The target is the bacterial cell shape determination protein CcmA, or possibly one domain of it.

Target sequence: MKSESDLKIEKLLKKGVKIPNPESIEIGPEVDTNRISGDGVVIYSGCKIFGRSMLILQGSILGYEGPVTIESCQIGPHVELKGGFFRNAVFLKKSSMGSGANVREGTILEEESSGRPPRL

Starting nanobody, numbered sequentially along the chain: QVQLQESGGGLVQAGGSLRLSCAASRSIFSNYVINWYRQPPGMQRELVATITTDGDTLYADSVKGRFTISRDRARNTVYLQMNSLKPEDTGVYYCNANRVVGLRLTDNEYWGQGTQVTVSS

Co-folded model of the target and the binder:
């Protein structure tokens, strides 16, 4: 019997999302797969994706260095989230965040920036 | 409070074009992702197009290359240009705004009333 997550994963694969280890990821029940681009998006092992406002635009890569758990984030084109936890945040195009990140509400990562602990 | 009002729907022959408008009651483009959804007869509502706060766009596969979402900041209006219309595009089209930025924790999703699009063969 296929779970709702498994059905969503199949839909993502069909539209072109690269998921090297499909049985290792989880897609929450409120996630609309239409909000995830099939163009150049890669979701690596162990990633968990939640929230009905979740948005992932083309060319974005999740979890290359370690699993990403993400909820209700808006991910612009060509964003790289290398590992960690992300919730209620916006990542503008070509930004990146290194592994081990713990990003919470209200964070906006500016266009083309790379994430390290914020400079004050 | 944001109020959204759609217009521009109607009856059109297959292959034709329509432009839908979604007028917002106040300035919204800095804080809201704007979406067009449609509900075909007897079916669930489905996403058609999205425009982000930064102006990036996303389209459903079924409309790519035929539909274009755009905005006019001065008029607080989002448009959906629909070209090469097919009978399968028939449905009620809804404008939707989702808040994506800030520290407000309230439910900040707004829907318009919908506008009917009917594509005859």

All structures and binding effects described here are computed predictions, and none has been measured.

The first round introduces Asn35→Ile/Val101→Trp/Gly102→Gln into the starting nanobody, which serves as the initial reference. Asn35 in CDR1 grazes the target's Arg35, Val101 in CDR3 grazes its Val90, and Gly102 has no regular partner. The combination is predicted to weaken binding. The model cannot place the variant with confidence; added bulk in CDR3 or the loss of a polar group at position 35 could each be responsible.

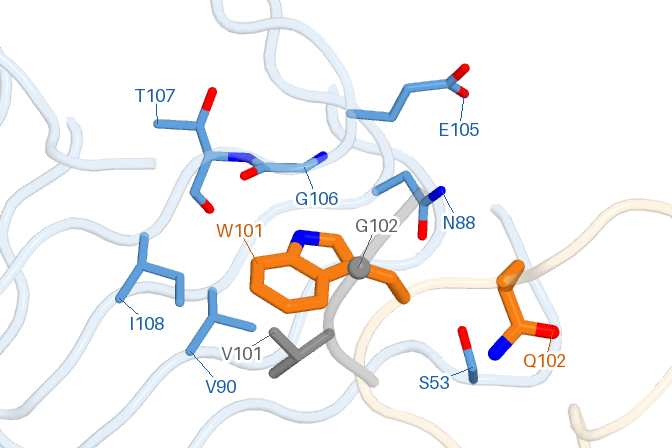
Val101→Trp/Gly102→Gln near target Asn88, Val90 and Glu105, with old side chains in gray, new ones in orange and target residues in blue. Here and below, any dashes link polar atoms that lie close in one sampled model; the text counts only contacts that most of the models share.

Round 2 makes the CDR2 mutation Asp54→Glu. The aspartate rests against the target's Leu92, close to the like charge of its Glu111. The change is predicted to strengthen binding greatly and becomes the reference. Glu54 keeps the Leu92 contact without the close approach to Glu111, so the extra methylene probably lets the carboxylate escape repulsion. Elsewhere, binder Ala60 meets target Asn34, binder Leu103 meets Leu92, and binder Leu105 gains a main-chain hydrogen bond with Asn88.

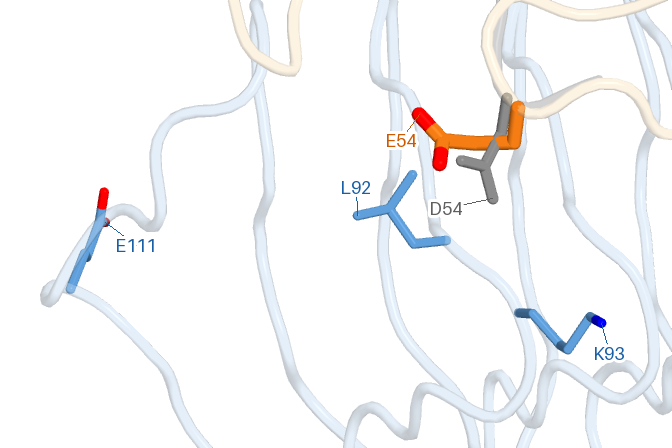
Asp54→Glu beside target Leu92, Lys93 and Glu111.

Round 3 tests Leu105→Phe in CDR3, where the leucine lies against the target's Cys73 and Asn88 and pairs its backbone with the latter. The calculation strongly disfavors this variant. Phe105 holds no lasting contact, and the neighboring Arg104 loses its salt bridge to target Glu105. A rigid ring may fit this site too poorly for the loop to stay seated.

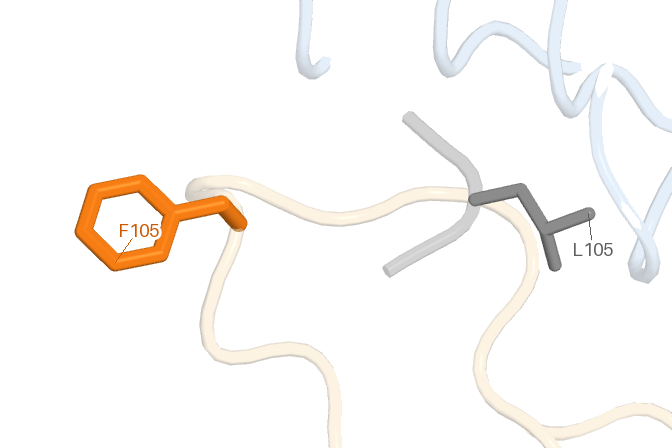
Leu105→Phe, with the old binder overlaid on the new pose and no target residue near enough to draw.

In round 4, Glu109→Asp shortens a CDR3 side chain that forms a salt bridge with the target's Arg52. Binding is predicted to weaken sharply. Asp109 no longer engages the target, and the binder also loses the links from Ala60 to Asn34 and from Arg104 to Glu105. The charge is unchanged, which suggests that the shorter acid struggles to reach Arg52 from this binding position.

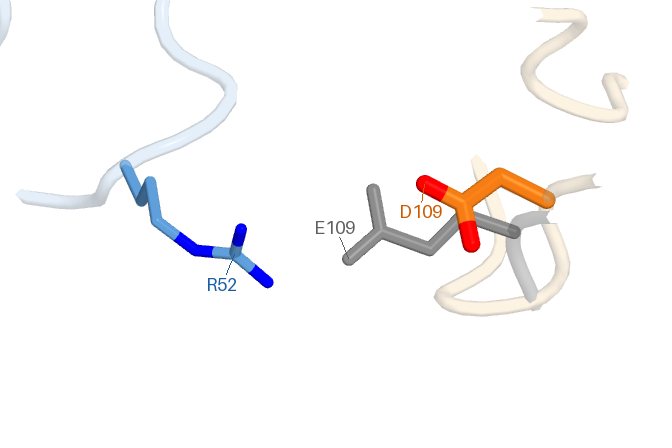
Glu109→Asp with target Arg52.

Round 5 applies Asp56→Glu to a CDR2 residue lying against the target's Leu57 and Pro77. Predicted binding is essentially unchanged, and the reference stays. Glu56 retains both contacts, although the salt bridge between binder Arg104 and target Glu105 disappears. These nonpolar neighbors offer no charge to pair with, which may explain why either acid serves.

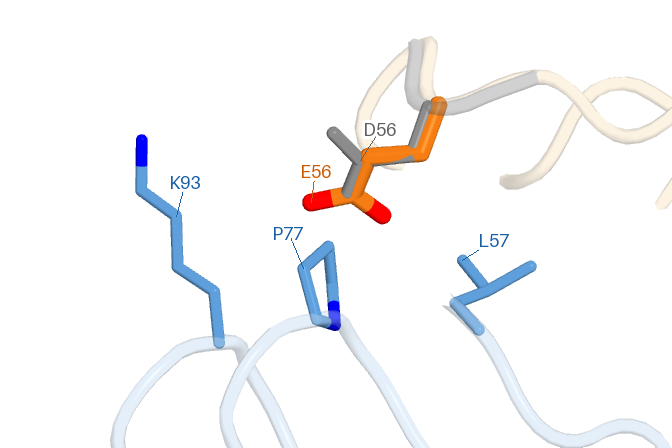
Asp56→Glu near target Leu57, Pro77 and Lys93.

Round 6 combines Asn35→Asp/Arg104→Tyr/Glu109→Asp. In the reference, Asn35 hydrogen-bonds to the target's Arg35, while Arg104 and Glu109 form salt bridges with its Glu105 and Arg52, respectively. By the model, this variant is less likely to bind. The nanobody settles differently, with Asp35 bridging to Arg35 and Asp109 now reaching Arg52, so the shorter acid can pair in another geometry. Binder Val100 also meets Gln74. However, Tyr104 finds no partner, Ala60 leaves Asn34, and Leu103 loses its backbone bond to Val90 and its contact with Leu92. These losses plausibly outweigh the gains, though no single mutation can be blamed.

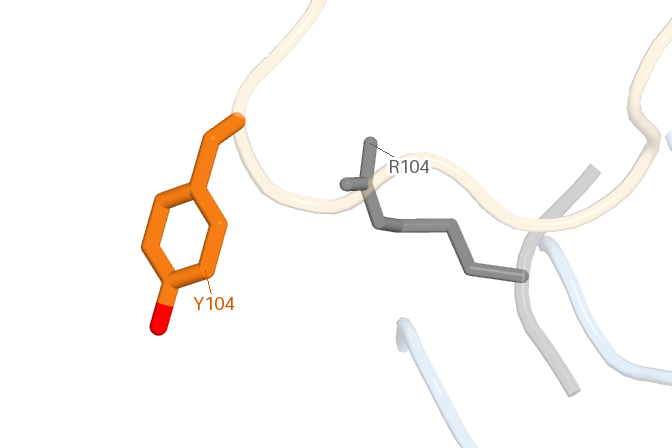
Arg104→Tyr, with the old binder overlaid on the new pose and no target residue within drawing distance.

The mutations in round 7 are Tyr32→Phe/Thr53→Ser/Asp56→Glu. Tyr32 in CDR1 and Thr53 in CDR2 have no persistent contact with the target, whereas Asp56 touches its Leu57 and Pro77. Together they are predicted to improve binding, and all three enter the reference. Phe32 and Ser53 remain unengaged, and Glu56 touches only Pro77, so the contacts do not explain the gain. Asp56→Glu was neutral alone, which points to the other two mutations or to the combination.

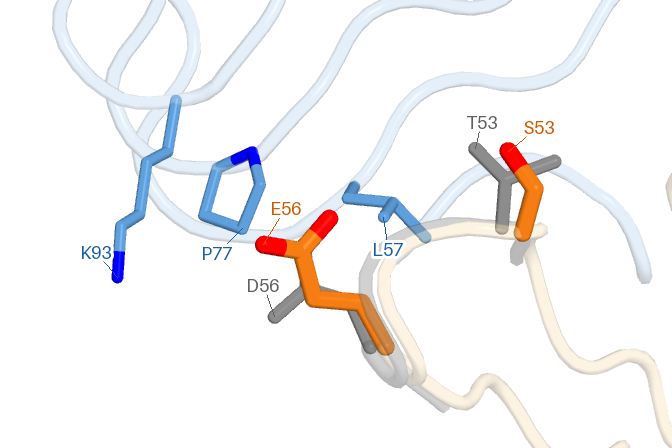
Asp56→Glu/Thr53→Ser near target Leu57, Pro77 and Lys93.

Round 8 examines Leu105→Ile, exchanging the leucine that contacts target Cys73 and Asn88 for its isomer. The model predicts severely impaired binding. Ile105 touches Cys73, Gln74 and Val90 but lacks the backbone bond to Asn88. In the framework, Tyr37 loses its hydrogen bond to target Arg35, and Leu47 its backbone bonds to Asp32 and Asn34. Branching next to the main chain may disturb the loop's register; with the phenylalanine result, this suggests that shape matters here beyond hydrophobicity.

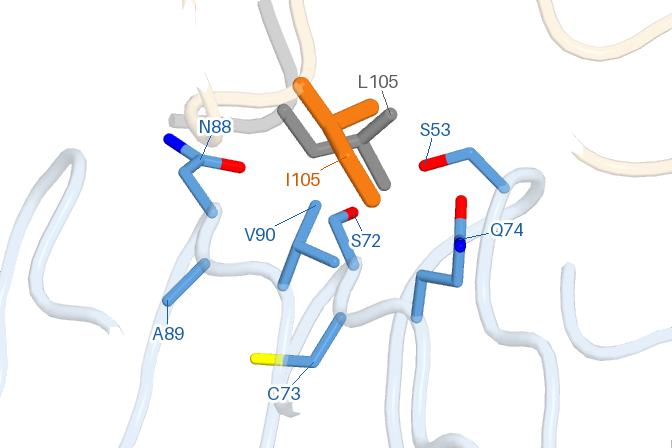
Leu105→Ile among target Cys73, Gln74, Asn88 and Val90.

Round 9 turns to Leu103→Ser in CDR3. This leucine covers the target's Val90 and Leu92, and its main chain hydrogen-bonds to that of Val90. The variant is far less likely to bind, by the model, which finds no reliable arrangement for the complex. Serine could in principle make the same backbone bond, so the likely cause is the loss of a side chain that buries the hydrophobic patch.

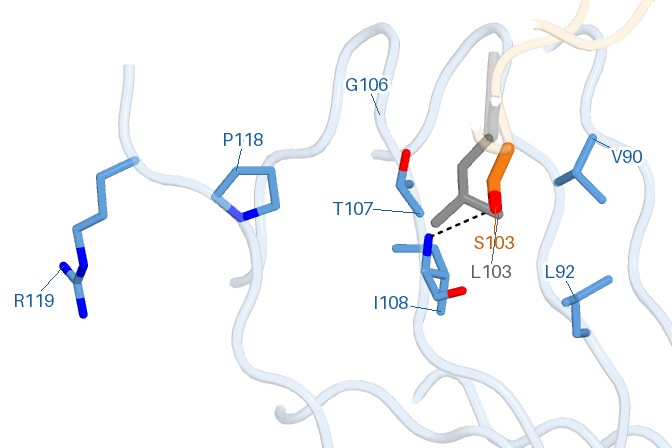
Leu103→Ser near target Val90, Leu92 and Pro118.

Round 10 brings together Asn35→Asp/Leu58→Phe/Leu105→Met. Asn35 hydrogen-bonds to the target's Arg35, Leu58 in CDR2 nestles among its Arg35, Ile36, Ser37 and Leu57, and Leu105 engages Cys73 and Asn88. The set is heavily disfavored by the calculation. The binder is repositioned: Asp35 forms a salt bridge with Arg35, Phe58 keeps only Ser37 and Leu57, and Met105 moves to Arg52. New interactions appear, including a salt bridge from binder Glu56 to Lys93, but the framework hydrogen bonds of Tyr37 and Leu47 vanish. As in round 6, added charge pairing apparently fails to repay a displaced interface.

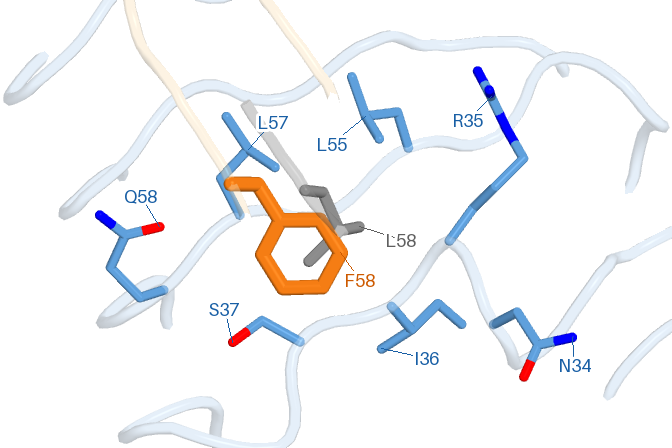
Leu58→Phe beside target Arg35, Ile36, Ser37 and Leu57.

Round 11 tries Thr52→Val/Val100→Ala/Leu105→Val. Thr52 in CDR2 leans on the target's Gln74, Val100 on its Val90, and Leu105 on Cys73 and Asn88. These mutations are predicted to weaken binding drastically, and no dependable complex emerges. They remove a hydroxyl and trim two hydrophobic side chains. Valine shares isoleucine's branching near the backbone, making position 105 a suspect, but the effects cannot be separated.

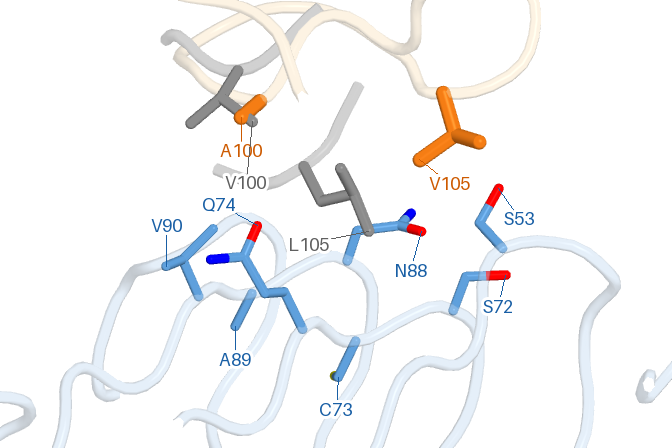
Leu105→Val/Val100→Ala near target Cys73, Asn88 and Val90, with the variant overlaid on the earlier design's pose.

In round 12 the mutations are Glu54→Phe/Leu58→Thr/Val100→Ile. Glu54 by now hydrogen-bonds to the target's Gln74 as well as touching Leu92; Leu58 spans Arg35, Ile36, Ser37 and Leu57; and Val100 meets Val90. A large loss of binding is predicted, with the nanobody's placement left uncertain. Phenylalanine cannot supply the glutamate's hydrogen bond, and threonine offers less nonpolar surface than leucine. Either could contribute, as could the added bulk at position 100.

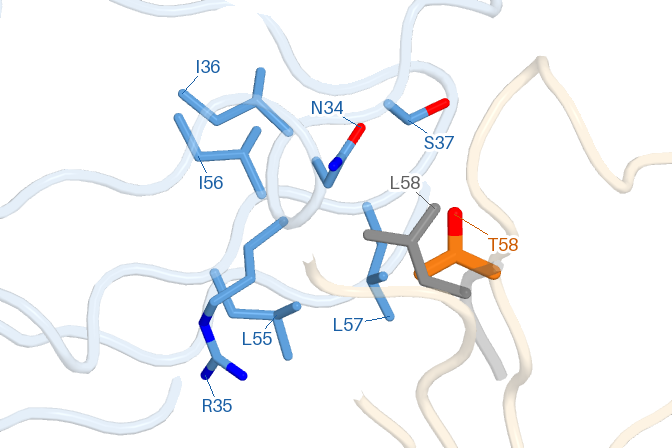
Leu58→Thr beside target Arg35, Ile36, Ser37 and Leu57.

Round 13 introduces Ser53→Arg at a CDR2 position with no consistent target contact. The calculation favors the mutation, and it joins the reference. Arg53 only brushes the target's Val90, while binder Val100 leaves that residue and Leu105 gains a further backbone hydrogen bond to Asn88. The arginine forms no salt bridge, so its benefit may be indirect, perhaps through a small adjustment of CDR3.

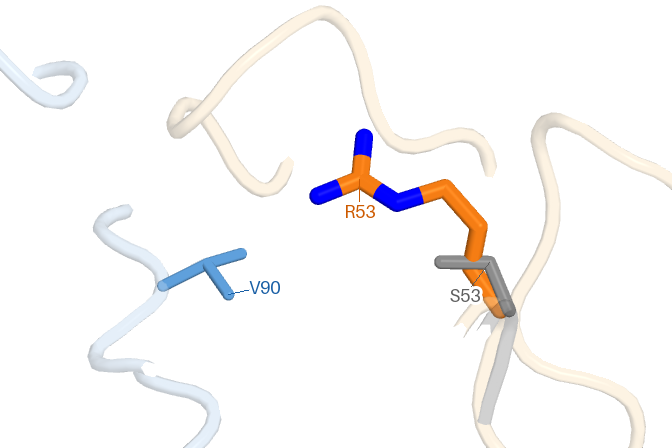
Ser53→Arg next to target Val90.

Round 14 makes Val33→Ile in CDR1, where the valine lightly touches the target's Gln74. The model sees no appreciable change in binding, so the valine is retained. Ile33 sits more fully against Gln74, but binder Leu103 loses contact with target Leu120. The small gain and loss may cancel.

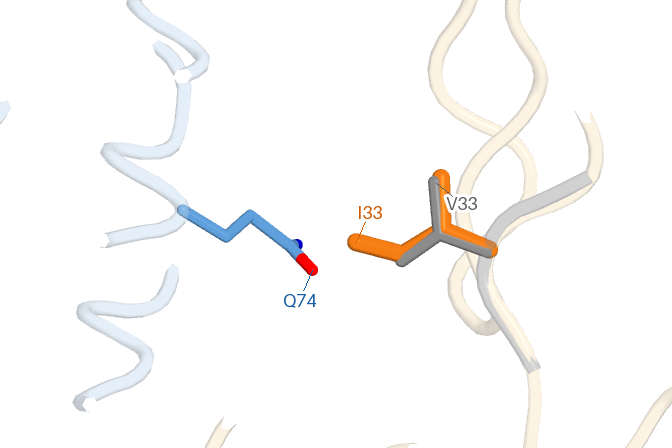
Val33→Ile next to target Gln74.

Round 15 tests Leu103→Asp. In the current reference, this leucine contacts the target's Val90, Leu92, Pro118 and Leu120 and keeps its backbone bond to Val90. The mutation is predicted to impair binding profoundly, leaving no well-defined complex. Burying a carboxylate among nonpolar residues is costly, and the similar result with serine supports the inference that this site needs a hydrophobic side chain.

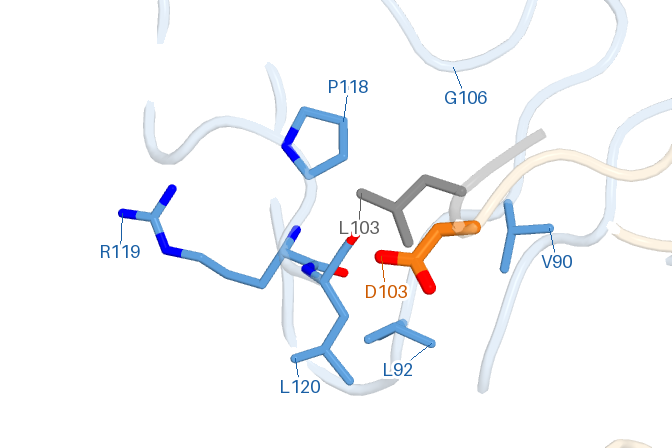
Leu103→Asp among target Val90, Leu92, Pro118 and Leu120, with the variant overlaid on the earlier design's pose.

Round 16 combines Asn35→Val/Gly102→Phe/Asp107→Gly. Asn35 hydrogen-bonds to the target's Arg35; in CDR3, Gly102 has no partner and Asp107 just reaches target Asn88. By the model, the result is much less likely to bind. Val35 merely skims Arg35, and neither Phe102 nor Gly107 engages the target. Binder Leu47 loses its backbone bonds to Asp32 and Asn34 and its contact with Arg35. The missing asparagine bond may loosen this region, although removing one glycine and adding another could also reshape CDR3.

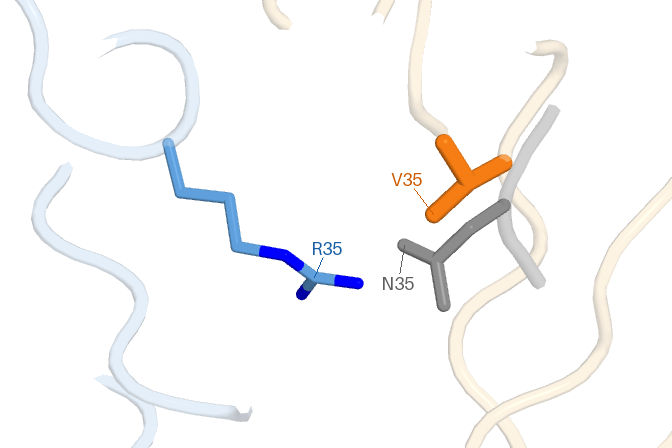
Asn35→Val beside target Arg35.

Round 17 applies Thr52→Asn/Arg53→Phe/Leu105→Asp. Thr52 contacts the target's Gln74, Arg53 brushes its Val90, and Leu105 lies against Cys73 and Asn88, hydrogen-bonding to the latter through its backbone. Predicted binding is far weaker. In an altered orientation, Asn52 grazes Leu57 and Gly76, Phe53 covers Val90 and Leu92, and binder Glu54 and Glu56 both engage Lys93. Asp105 is detached, however, and the framework hydrogen bonds of Tyr37 and Leu47 are gone. Losing the leucine is a plausible cause, given the other variants at 105, but it is not isolated here.

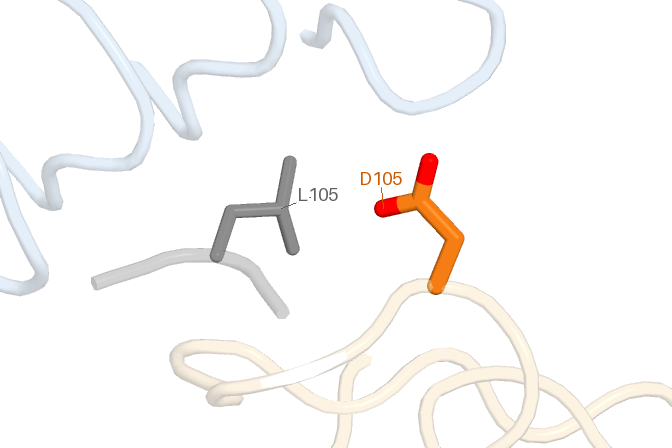
Leu105→Asp, with the old binder overlaid on the new pose and no target residue close enough to show.

The best design overall is the reference from round 13, carrying Tyr32→Phe/Thr53→Arg/Asp54→Glu/Asp56→Glu. Its interface is modelled with confidence, and it is predicted to bind far more strongly than the starting nanobody.

Final sequence: QVQLQESGGGLVQAGGSLRLSCAASRSIFSNFVINWYRQPPGMQRELVATITREGETLYADSVKGRFTISRDRARNTVYLQMNSLKPEDTGVYYCNANRVVGLRLTDNEYWGQGTQVTVSS

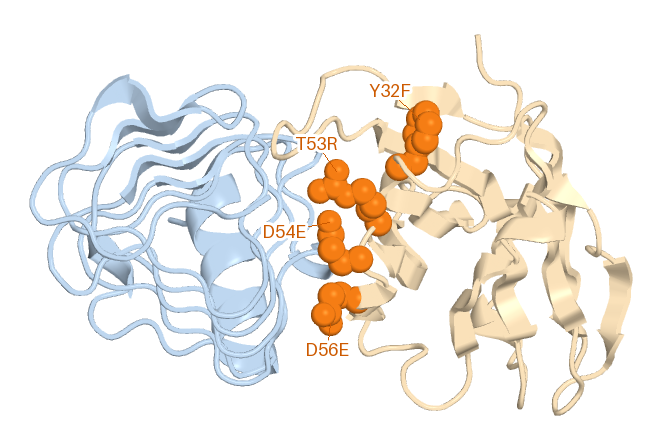
The whole final complex, with the target in pale blue, the binder in pale orange and side chains that differ from the start as orange spheres.

Against this target, the predictions favor a CDR3 anchored by two leucines whose backbones hydrogen-bond to the target. Leu103 supplies nonpolar cover for the target's Val90, Leu92, Pro118 and Leu120, while Leu105 fits against Cys73 and Asn88. Charged residues complete the loop, with binder Arg104 paired to target Glu105 and binder Glu109 long enough to reach Arg52.

In CDR2, the calculations prefer glutamate to aspartate at 54, where it touches the target's Leu92 and hydrogen-bonds to Gln74 without crowding Glu111. They favor arginine over serine at 53 and accept either acid at 56. The preferred design also keeps a polar, framework-side grip, in which binder Asn35 and Tyr37 hydrogen-bond to target Arg35 and the Leu47 backbone binds Asp32 and Asn34, with Leu58 covering Ser37 and Leu57 nearby. Support for binder positions 35, 58 and 104 is less direct, since they were only mutated in combination.

The predictions argue against small polar or acidic residues at 103, against replacing Leu105 even with a similar hydrophobic residue, and against shortening Glu109. They also disfavor gaining salt bridges at the cost of the backbone hydrogen bonds that appear to hold the nanobody in place.